A binder for this site on the chaperone NapD from Deferribacterales faced a mixed chemical problem. It had to cover a β-sheet on which aromatic and aliphatic side chains lay among histidines, small polar residues and glutamates, with the target's helices close by. Burying the nonpolar groups meant also accommodating their polar neighbours.

All the structures here were computer models, and every binding outcome was a prediction drawn from them, with nothing measured.

Target sequence: MIFTGSIINFEDGKKEAALEVLKTCPQIEVHTFSEDGRSAVVSIETEDSKELEAITDRLKKESSIKDIAHHYMYFGEETEKLLSESAQSPELGEFFKSARTKNGKAV

Starting binder sequence: SNLKKEMKEEGKKMATIVLKAEIDGKDLETVKDELKEQALKGAEVLKKMGGEDADILYNYAMSLINSDDVDDIIDVMVVMHAAQ

In silico complex, binder last:
Amino acid sequence: MIFTGSIINFEDGKKEAALEVLKTCPQIEVHTFSEDGRSAVVSIETEDSKELEAITDRLKKESSIKDIAHHYMYFGEETEKLLSESAQSPELGEFFKSARTKNGKAV
Amino acid sequence: SNLKKEMKEEGKKMATIVLKAEIDGKDLETVKDELKEQALKGAEVLKKMGGEDADILYNYAMSLINSDDVDDIIDVMVVMHAAQ
């Protein structure tokens, strides 16, 4: 399971059309908009990276959507494993630094 | 089940605060207090979950929050995700 926090930029004047597209994606939740209304903050929940890539590619092809950028990505299975190992270690901070690298921001 | 859902929702609220500030061109320091308040809510859920693993995660989350460093406070999202 992958949890992604993302920004979707709408084509100019296409906010409502973009929102209709996003409603067709049960994996996507719209949380808020930029002050100028040109962008949305969304969360995307997928089973794996292939599903995330497929949704991303689909959205990039929509005429109402200018761009999508993923900012936070969390990999449930790998994070759970790292924490299970870290919970048995006195150097917890070192382990979370490693997990942060895997769950960090997209550049 | 309900606690895992609550954890997910609190994590989404933290990510939303960060990304909203970014798309509005605001410095993260301007939203640090809001992030800290939200991170404390996430830590409360960790405490409710209970058990040795959740208590370890709670203590670590509180150390991040108490650092008063916005980058550390944002890292509470990693701790919250790990508890799911």
């Amino acid at each position: 399971m992958i949890f992604t926090g993302s920004i979707i930029n709408f084509e100019d004047g296409k906010k409502e059309a973009a929102l209709e597209v996003l409603k067709t994606c049960p994996q996507i939740e719209v949380h808020t908009f930029s002050e100028d209304g040109r962008s949305a903050v969304v969360s995307i929940e997928t089973e794996d990276s292939k599903e995330l890539e497929a949704i991303t590619d689909r959205l990039k092809k929509e005429s109402s959507i200018k761009d999508i950028a993923h900012h936070y990505m969390y990999f449930g299975e790998e994070t759970e494993k790292l924490l299970s190992e870290s919970a048995q270690s006195p150097e917890l901070g070192e382990f979370f630094k490693s997990a942060r690298t895997k769950n960090g921001k997209a550049v | 089940s309900n606690l895992k859902k609550e954890m997910k929702e609190e994590g989404k609220k933290m990510a939303t605060i960060v990304l909203k500030a970014e798309i509005d061109g605001k410095d993260l320091e301007t939203v640090k207090d809001e992030l800290k308040e939200q991170a404390l809510k996430g830590a409360e859920v960790l405490k409710k979950m209970g058990g040795e693993d959740a208590d370890i995660l709670y203590n670590y989350a509180m150390s991040l929050i108490n650092s008063d460093d916005v980058d550390d406070i944002i890292d509470v999202m990693v701790v919250m995700h790990a508890a799911q």

The binder was a helical miniprotein of 84 residues. Its helix 1 lay across the sheet, while helices 3 and 4 reached the sheet's aromatic side and the target's helices. Each candidate was built on the template, meaning the best design up to that point.

## Candidate 1: H81M

With H81M, predicted affinity for the target improved. In helix 4, His81 had touched target Phe3, Tyr74, Gly76 and Thr79 and hydrogen-bonded to the Gly76 backbone. Methionine kept only Tyr74, so the contacts alone did not explain the gain. Possibly a flexible, nonpolar side chain was cheaper to bury beside aromatic rings. This candidate became the template.

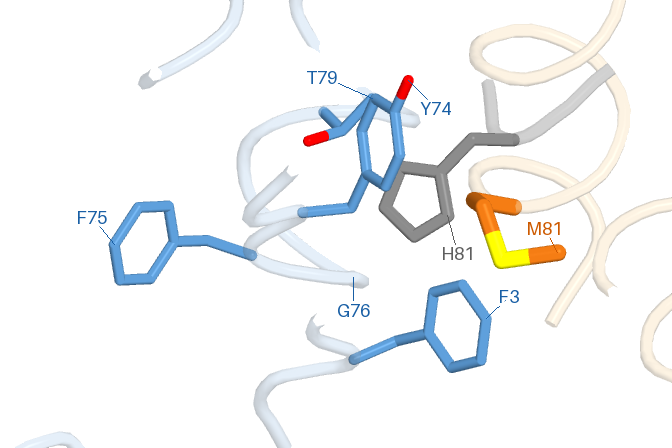
H81M near target Phe3, Tyr74, Gly76 and Thr79, with the old side chain in gray, the new one in orange and the target's residues in blue. These views use one predicted model apiece and draw its polar contacts as dashes; the text follows the consensus of the predictions, so the two can differ.

## Candidate 2: K20P

Judged against the template, the K20P variant's modelled hold on the target was far looser. Lys20 in helix 1 had rested on target Thr32 and hydrogen-bonded to the Phe33 backbone. With proline, no reliable complex emerged. Proline could not make that bond and, lacking an amide hydrogen, probably disturbed the helix too.

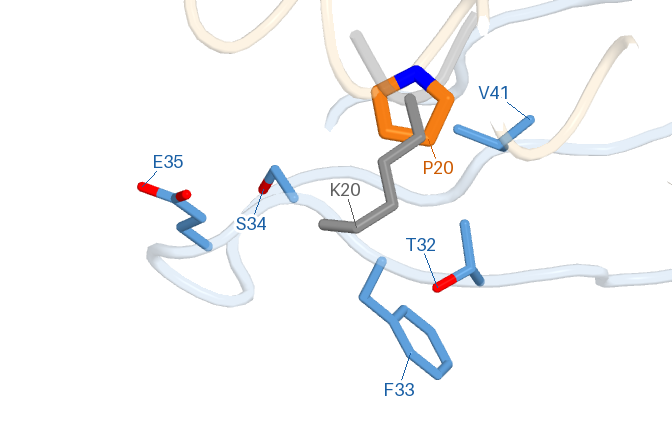
K20P beside target Thr32, Phe33 and Ser34.

## Candidate 3: A15M

The A15M variant's affinity was estimated to be far higher than the template's. Ala15 in helix 1 had made no lasting contact, whereas methionine reached target Phe3, Gly5, His31 and Ser43. Glycine, having no side chain, leaves room above a sheet, and methionine probably filled that space. The substitution was carried forward.

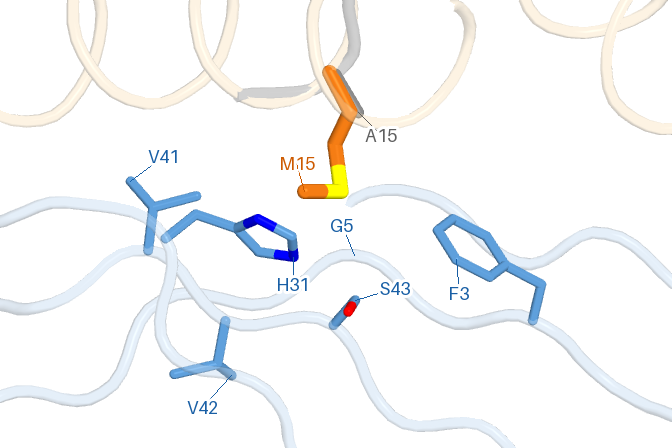
A15M with target Phe3, Gly5, His31 and Ser43.

## Candidate 4: D71E

D71E left predicted affinity about the same. Binder Asp71 in helix 4 had only grazed target Arg100, and the longer glutamate formed a salt bridge with it. Such pairs often yield little because both charges must shed water, which may have applied here. The template was unchanged.

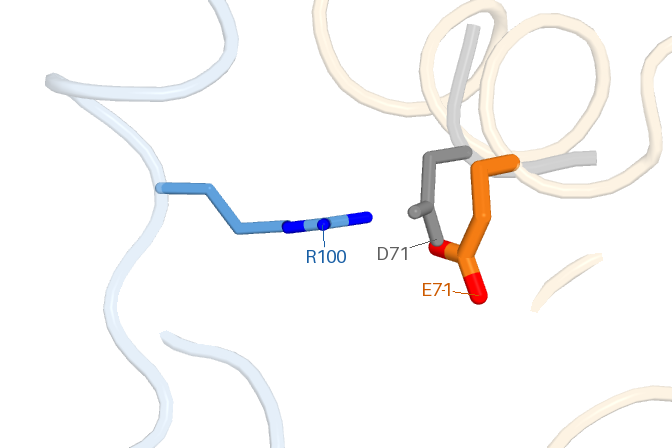
D71E and target Arg100.

## Candidate 5: I56L

Relative to the template, I56L gave a computed hold that was neither firmer nor looser. Both isomers leaned from helix 3 onto target Ala87, so the position of the branch seemed unimportant. Ile56 stayed.

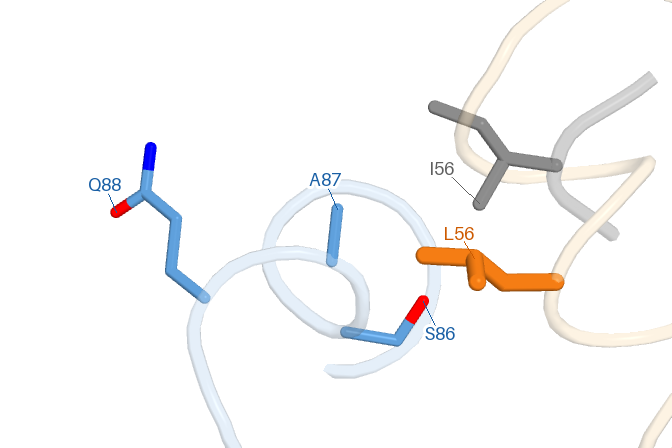
I56L next to target Ser86, Ala87 and Gln88.

## Candidate 6: T16N

For T16N, estimated affinity was lower than the template's. Thr16 in helix 1 had fitted against target His31 and Thr32, but asparagine touched only His31. Farther away, binder Asp75 lost its packing on target Arg100. Threonine's compact, partly nonpolar branch probably suited the sheet better than an amide, and it was retained.

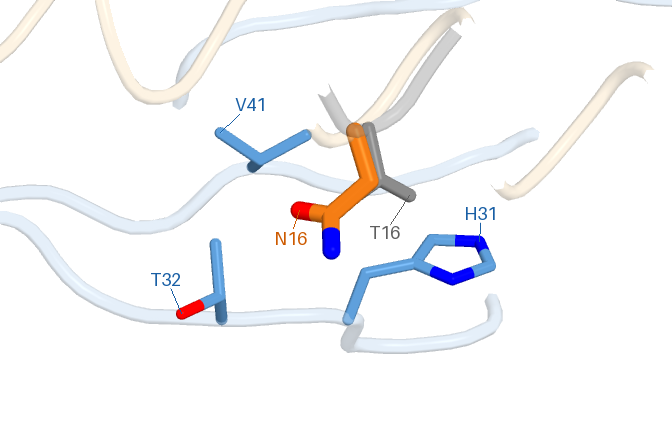
T16N facing target His31, Thr32 and Val41.

## Candidate 7: K20L, D24S, M81S

Together, K20L, D24S and M81S greatly worsened predicted affinity, and the binder could not be placed with confidence. In the template, Lys20 and Asp24 had hydrogen-bonded to the backbone of target Phe33 and Glu35, respectively, while Met81 lay against target Phe3 and Tyr74. Both ends of the interface may have been weakened, although no single substitution could be blamed.

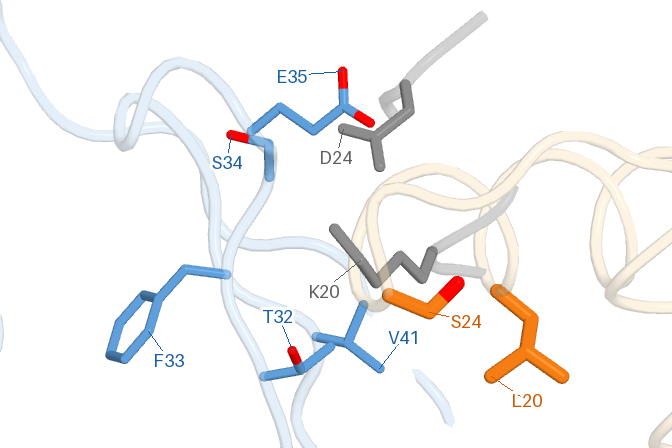
K20L and D24S near target Thr32, Phe33 and Glu35, with the variant laid onto the earlier design's pose.

## Candidate 8: K12E, E22S, L57K

Compared with the template, the K12E, E22S and L57K variant was modelled to hold more loosely. In helix 1, Glu12 replaced a salt bridge to target Glu29 with a like-charge approach, and Ser22 lost the hydrogen bond to target His71. In helix 3, Lys57 traded packing on target Leu83 for a salt bridge to Glu80. Repulsion and lost nonpolar contact were plausible costs, but their shares were unknown.

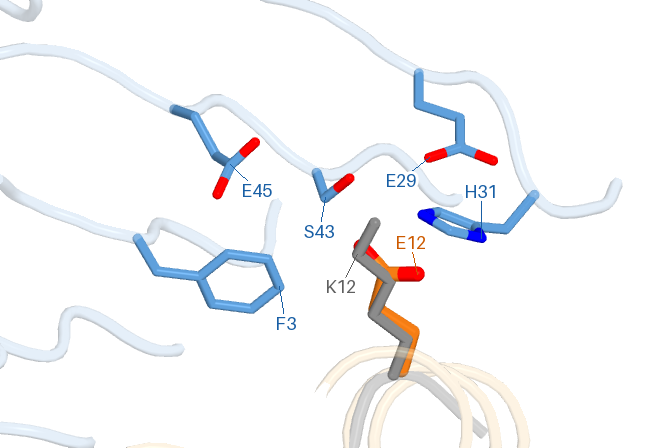
K12E among target Phe3, Glu29 and His31.

## Candidate 9: I23F, V78I, A82E

With I23F, V78I and A82E, affinity was estimated to be far below the template's. Phe23 in helix 1 added contacts with target Phe33 and Val41, and Ile78 in helix 4 shifted from target Phe96 to Arg100. Glu82 gave up target Leu83 but formed hydrogen bonds around Gly76 and Thr79.

Meanwhile, binder Lys20 and Asp24 lost their bonds to the target backbone. The larger side chains may have pushed the binder out of position, at a cost that the new contacts did not repay.

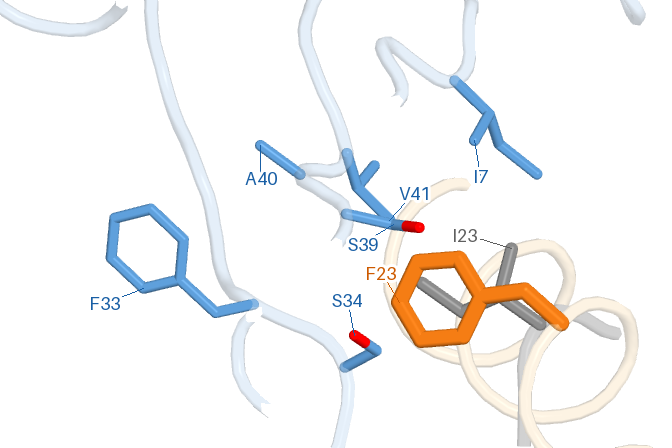
I23F with target Ile7, Phe33, Ser34, Ser39 and Val41.

## Candidate 10: I56V

I56V roughly maintained predicted affinity. Valine still reached target Ala87, as isoleucine and leucine had, suggesting that this contact tolerated modest differences in size and shape. The template kept isoleucine.

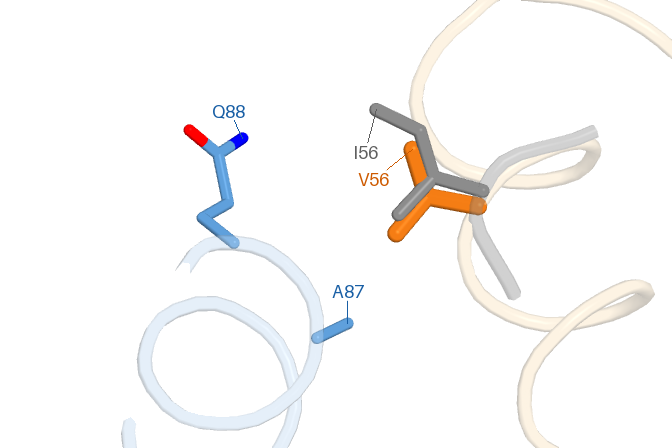
I56V beside target Ala87 and Gln88.

## Candidate 11: D71N

Set against the template, the D71N variant's expected hold was essentially the same. Neutral asparagine lost even the aspartate's faint contact with target Arg100. Since neither forming a salt bridge nor removing the charge had mattered, binder position 71 appeared to contribute little. Aspartate remained.

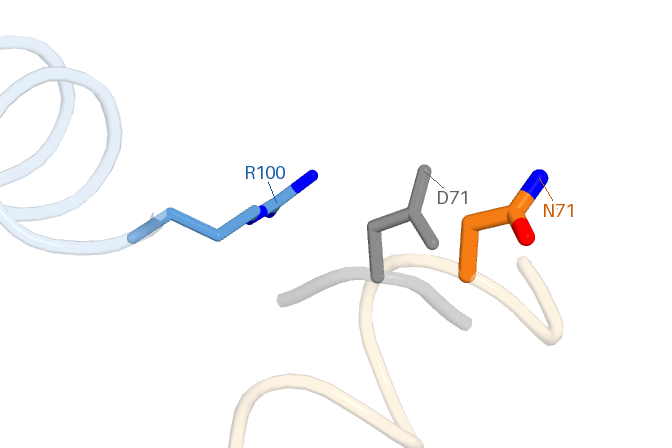
D71N near target Arg100.

## Candidate 12: D24R, Y60I, I74Y

The variant combining D24R, Y60I and I74Y had a far lower estimated affinity than the template, and no dependable binding pose. Asp24 had bonded to the backbone of target Glu35, Tyr60 in helix 3 had met target Gly93 and Phe96, and Ile74 in helix 4 had skimmed target Tyr72 and Arg100. Arginine might have seemed a good partner for Glu35, but it could not accept a hydrogen bond as aspartate could. Its effect was inseparable from the other changes.

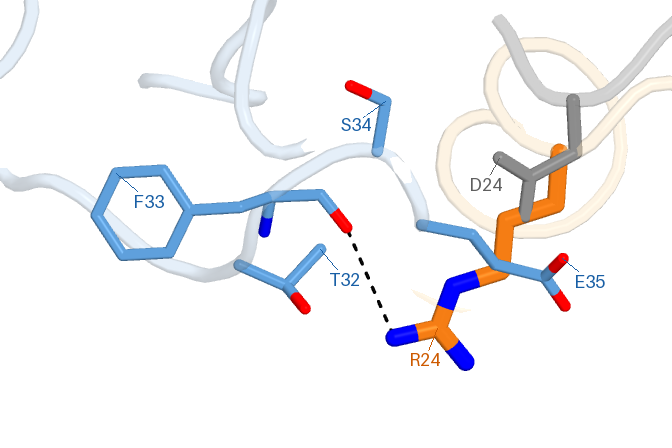
D24R alongside target Phe33, Ser34 and Glu35.

## Candidate 13: K8L, Y60E, V78A

K8L, Y60E and V78A jointly improved predicted affinity. In helix 1, Leu8 exchanged a salt bridge with target Glu45 for packing on Phe3. Glu60 gave up the tyrosine's contacts with target Gly93 and Phe96, while Ala78 kept target Tyr74 and met Arg100 in place of Phe96.

Other contacts also lapsed, including that of binder Met15 with target Phe3. Leucine's cover of that ring, or reduced bulk near the target's helices, may have helped, but no substitution was isolated. All three entered the template.

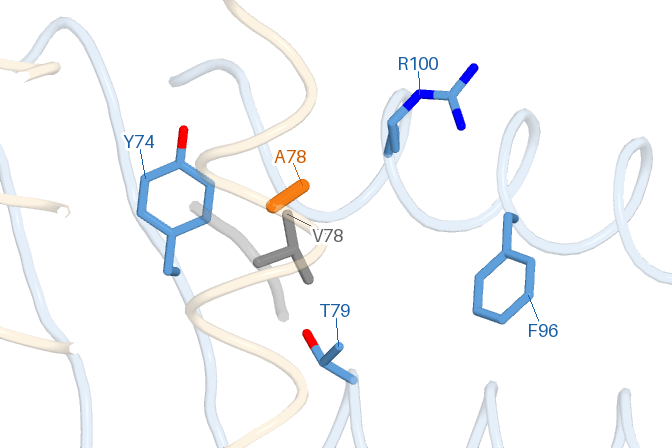
V78A with target Tyr74, Thr79, Phe96 and Arg100.

## Candidate 14: G11L

Judged against this new template, G11L neither tightened nor loosened the modelled hold. Gly11 in helix 1 had made no persistent contact, whereas leucine touched target Phe3, as did binder Met15 once more. Binder Leu8, Lys12 and Met81 already surrounded that ring, perhaps leaving little to gain. Glycine was kept.

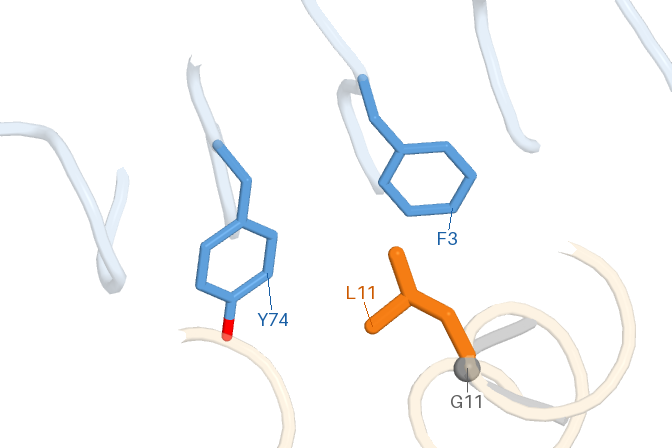
G11L near target Phe3 and Tyr74.

## Candidate 15: E22N

The E22N variant's estimated affinity was close to the template's. Asparagine lost the hydrogen bond to target His71 and only brushed that residue and Ile7. The bond thus seemed dispensable, making its loss a less likely explanation for candidate 8. Glu22 stayed.

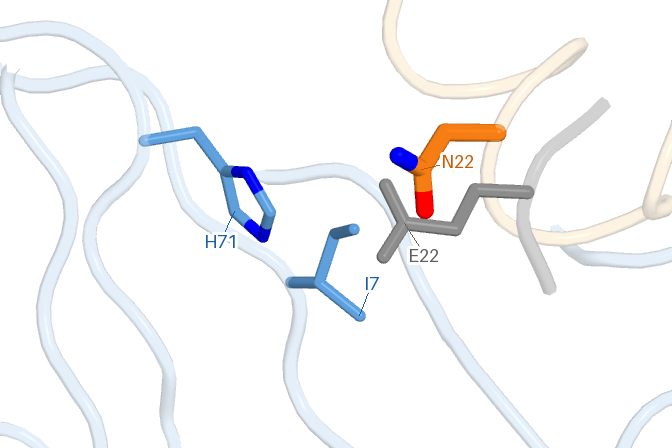
E22N with target Ile7 and His71.

## Candidate 16: K5R

After K5R, predicted affinity was about unchanged. Neither side chain engaged the target steadily from this early position in helix 1, and the charge was conserved, so little effect was unsurprising. The template retained lysine.

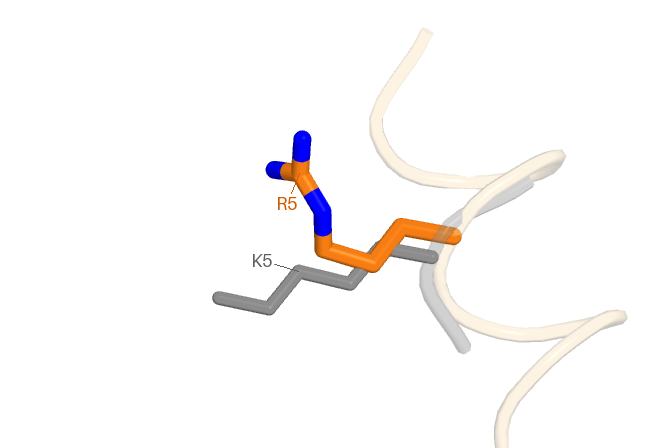
K5R, with no target residue close enough to be drawn.

## Candidate 17: L8Y, M15F, M77Q

Beside the template, the L8Y, M15F and M77Q variant had a far looser computed hold. Tyr8 kept target Phe3 and added a hydrogen bond to Glu45. Phe15 kept target Gly5 and Ser43 but exchanged Val41 for Tyr72. In helix 4, Gln77 retained target Tyr72 and Tyr74 and hydrogen-bonded to the latter, while Ala82 lost target Leu83.

These contacts did not readily explain so large a decline. Rigid rings may have fitted poorly, or the new polar groups may have been costly to bury.

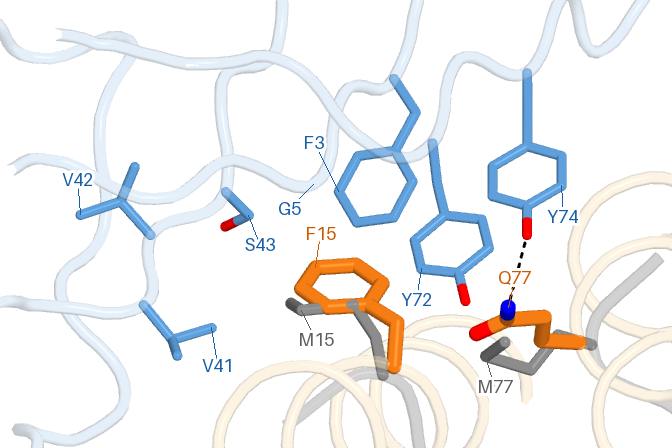
M15F and M77Q with target Gly5, Val41, Ser43, Tyr72 and Tyr74.

## What the target wanted from a binder

The best design overall was candidate 13, carrying K8L, A15M, Y60E, V78A and H81M. Its interface was modelled with confidence, and its predicted binding was far stronger than the starting design's.

Final binder sequence: SNLKKEMLEEGKKMMTIVLKAEIDGKDLETVKDELKEQALKGAEVLKKMGGEDADILYNEAMSLINSDDVDDIIDVMAVMMAAQ

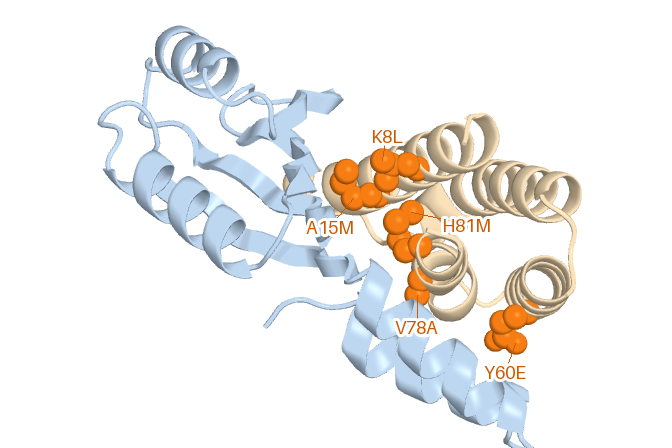
The whole final complex, with the target in pale blue, the binder in pale orange and the side chains that differ from the start as orange spheres.

The predictions favored flexible, nonpolar side chains against the sheet. The clearest evidence came from binder Met15, over target Gly5, Val41 and Ser43, and Met81, beside target Phe3 and Tyr74. Binder Leu8 and Ala78 had support only as part of a group. Binder Val18, Leu19, Ile23 and Met77 also covered the sheet, while Leu57 and Ala82 met target Leu83, though none was tested alone.

On the polar side, the favored design kept binder Thr16 against target His31 and Thr32, Lys12 paired with target Glu29, and Lys20 and Asp24 bonded to the target backbone at Phe33 and Glu35. Binder positions 5, 11, 22, 56 and 71 tolerated the single substitutions tried.

The predictions argued directly against proline at binder position 20 and asparagine at 16. More tentatively, since the evidence came from combined changes, they discouraged an acid at 12, replacement of Asp24, aromatic rings at 8, 15 or 23, and polar replacements at 57, 77 or 82. An added salt bridge or hydrogen bond was no guarantee of better predicted binding, and the largest gain came from extending a nonpolar side chain into apparently unused space on the sheet.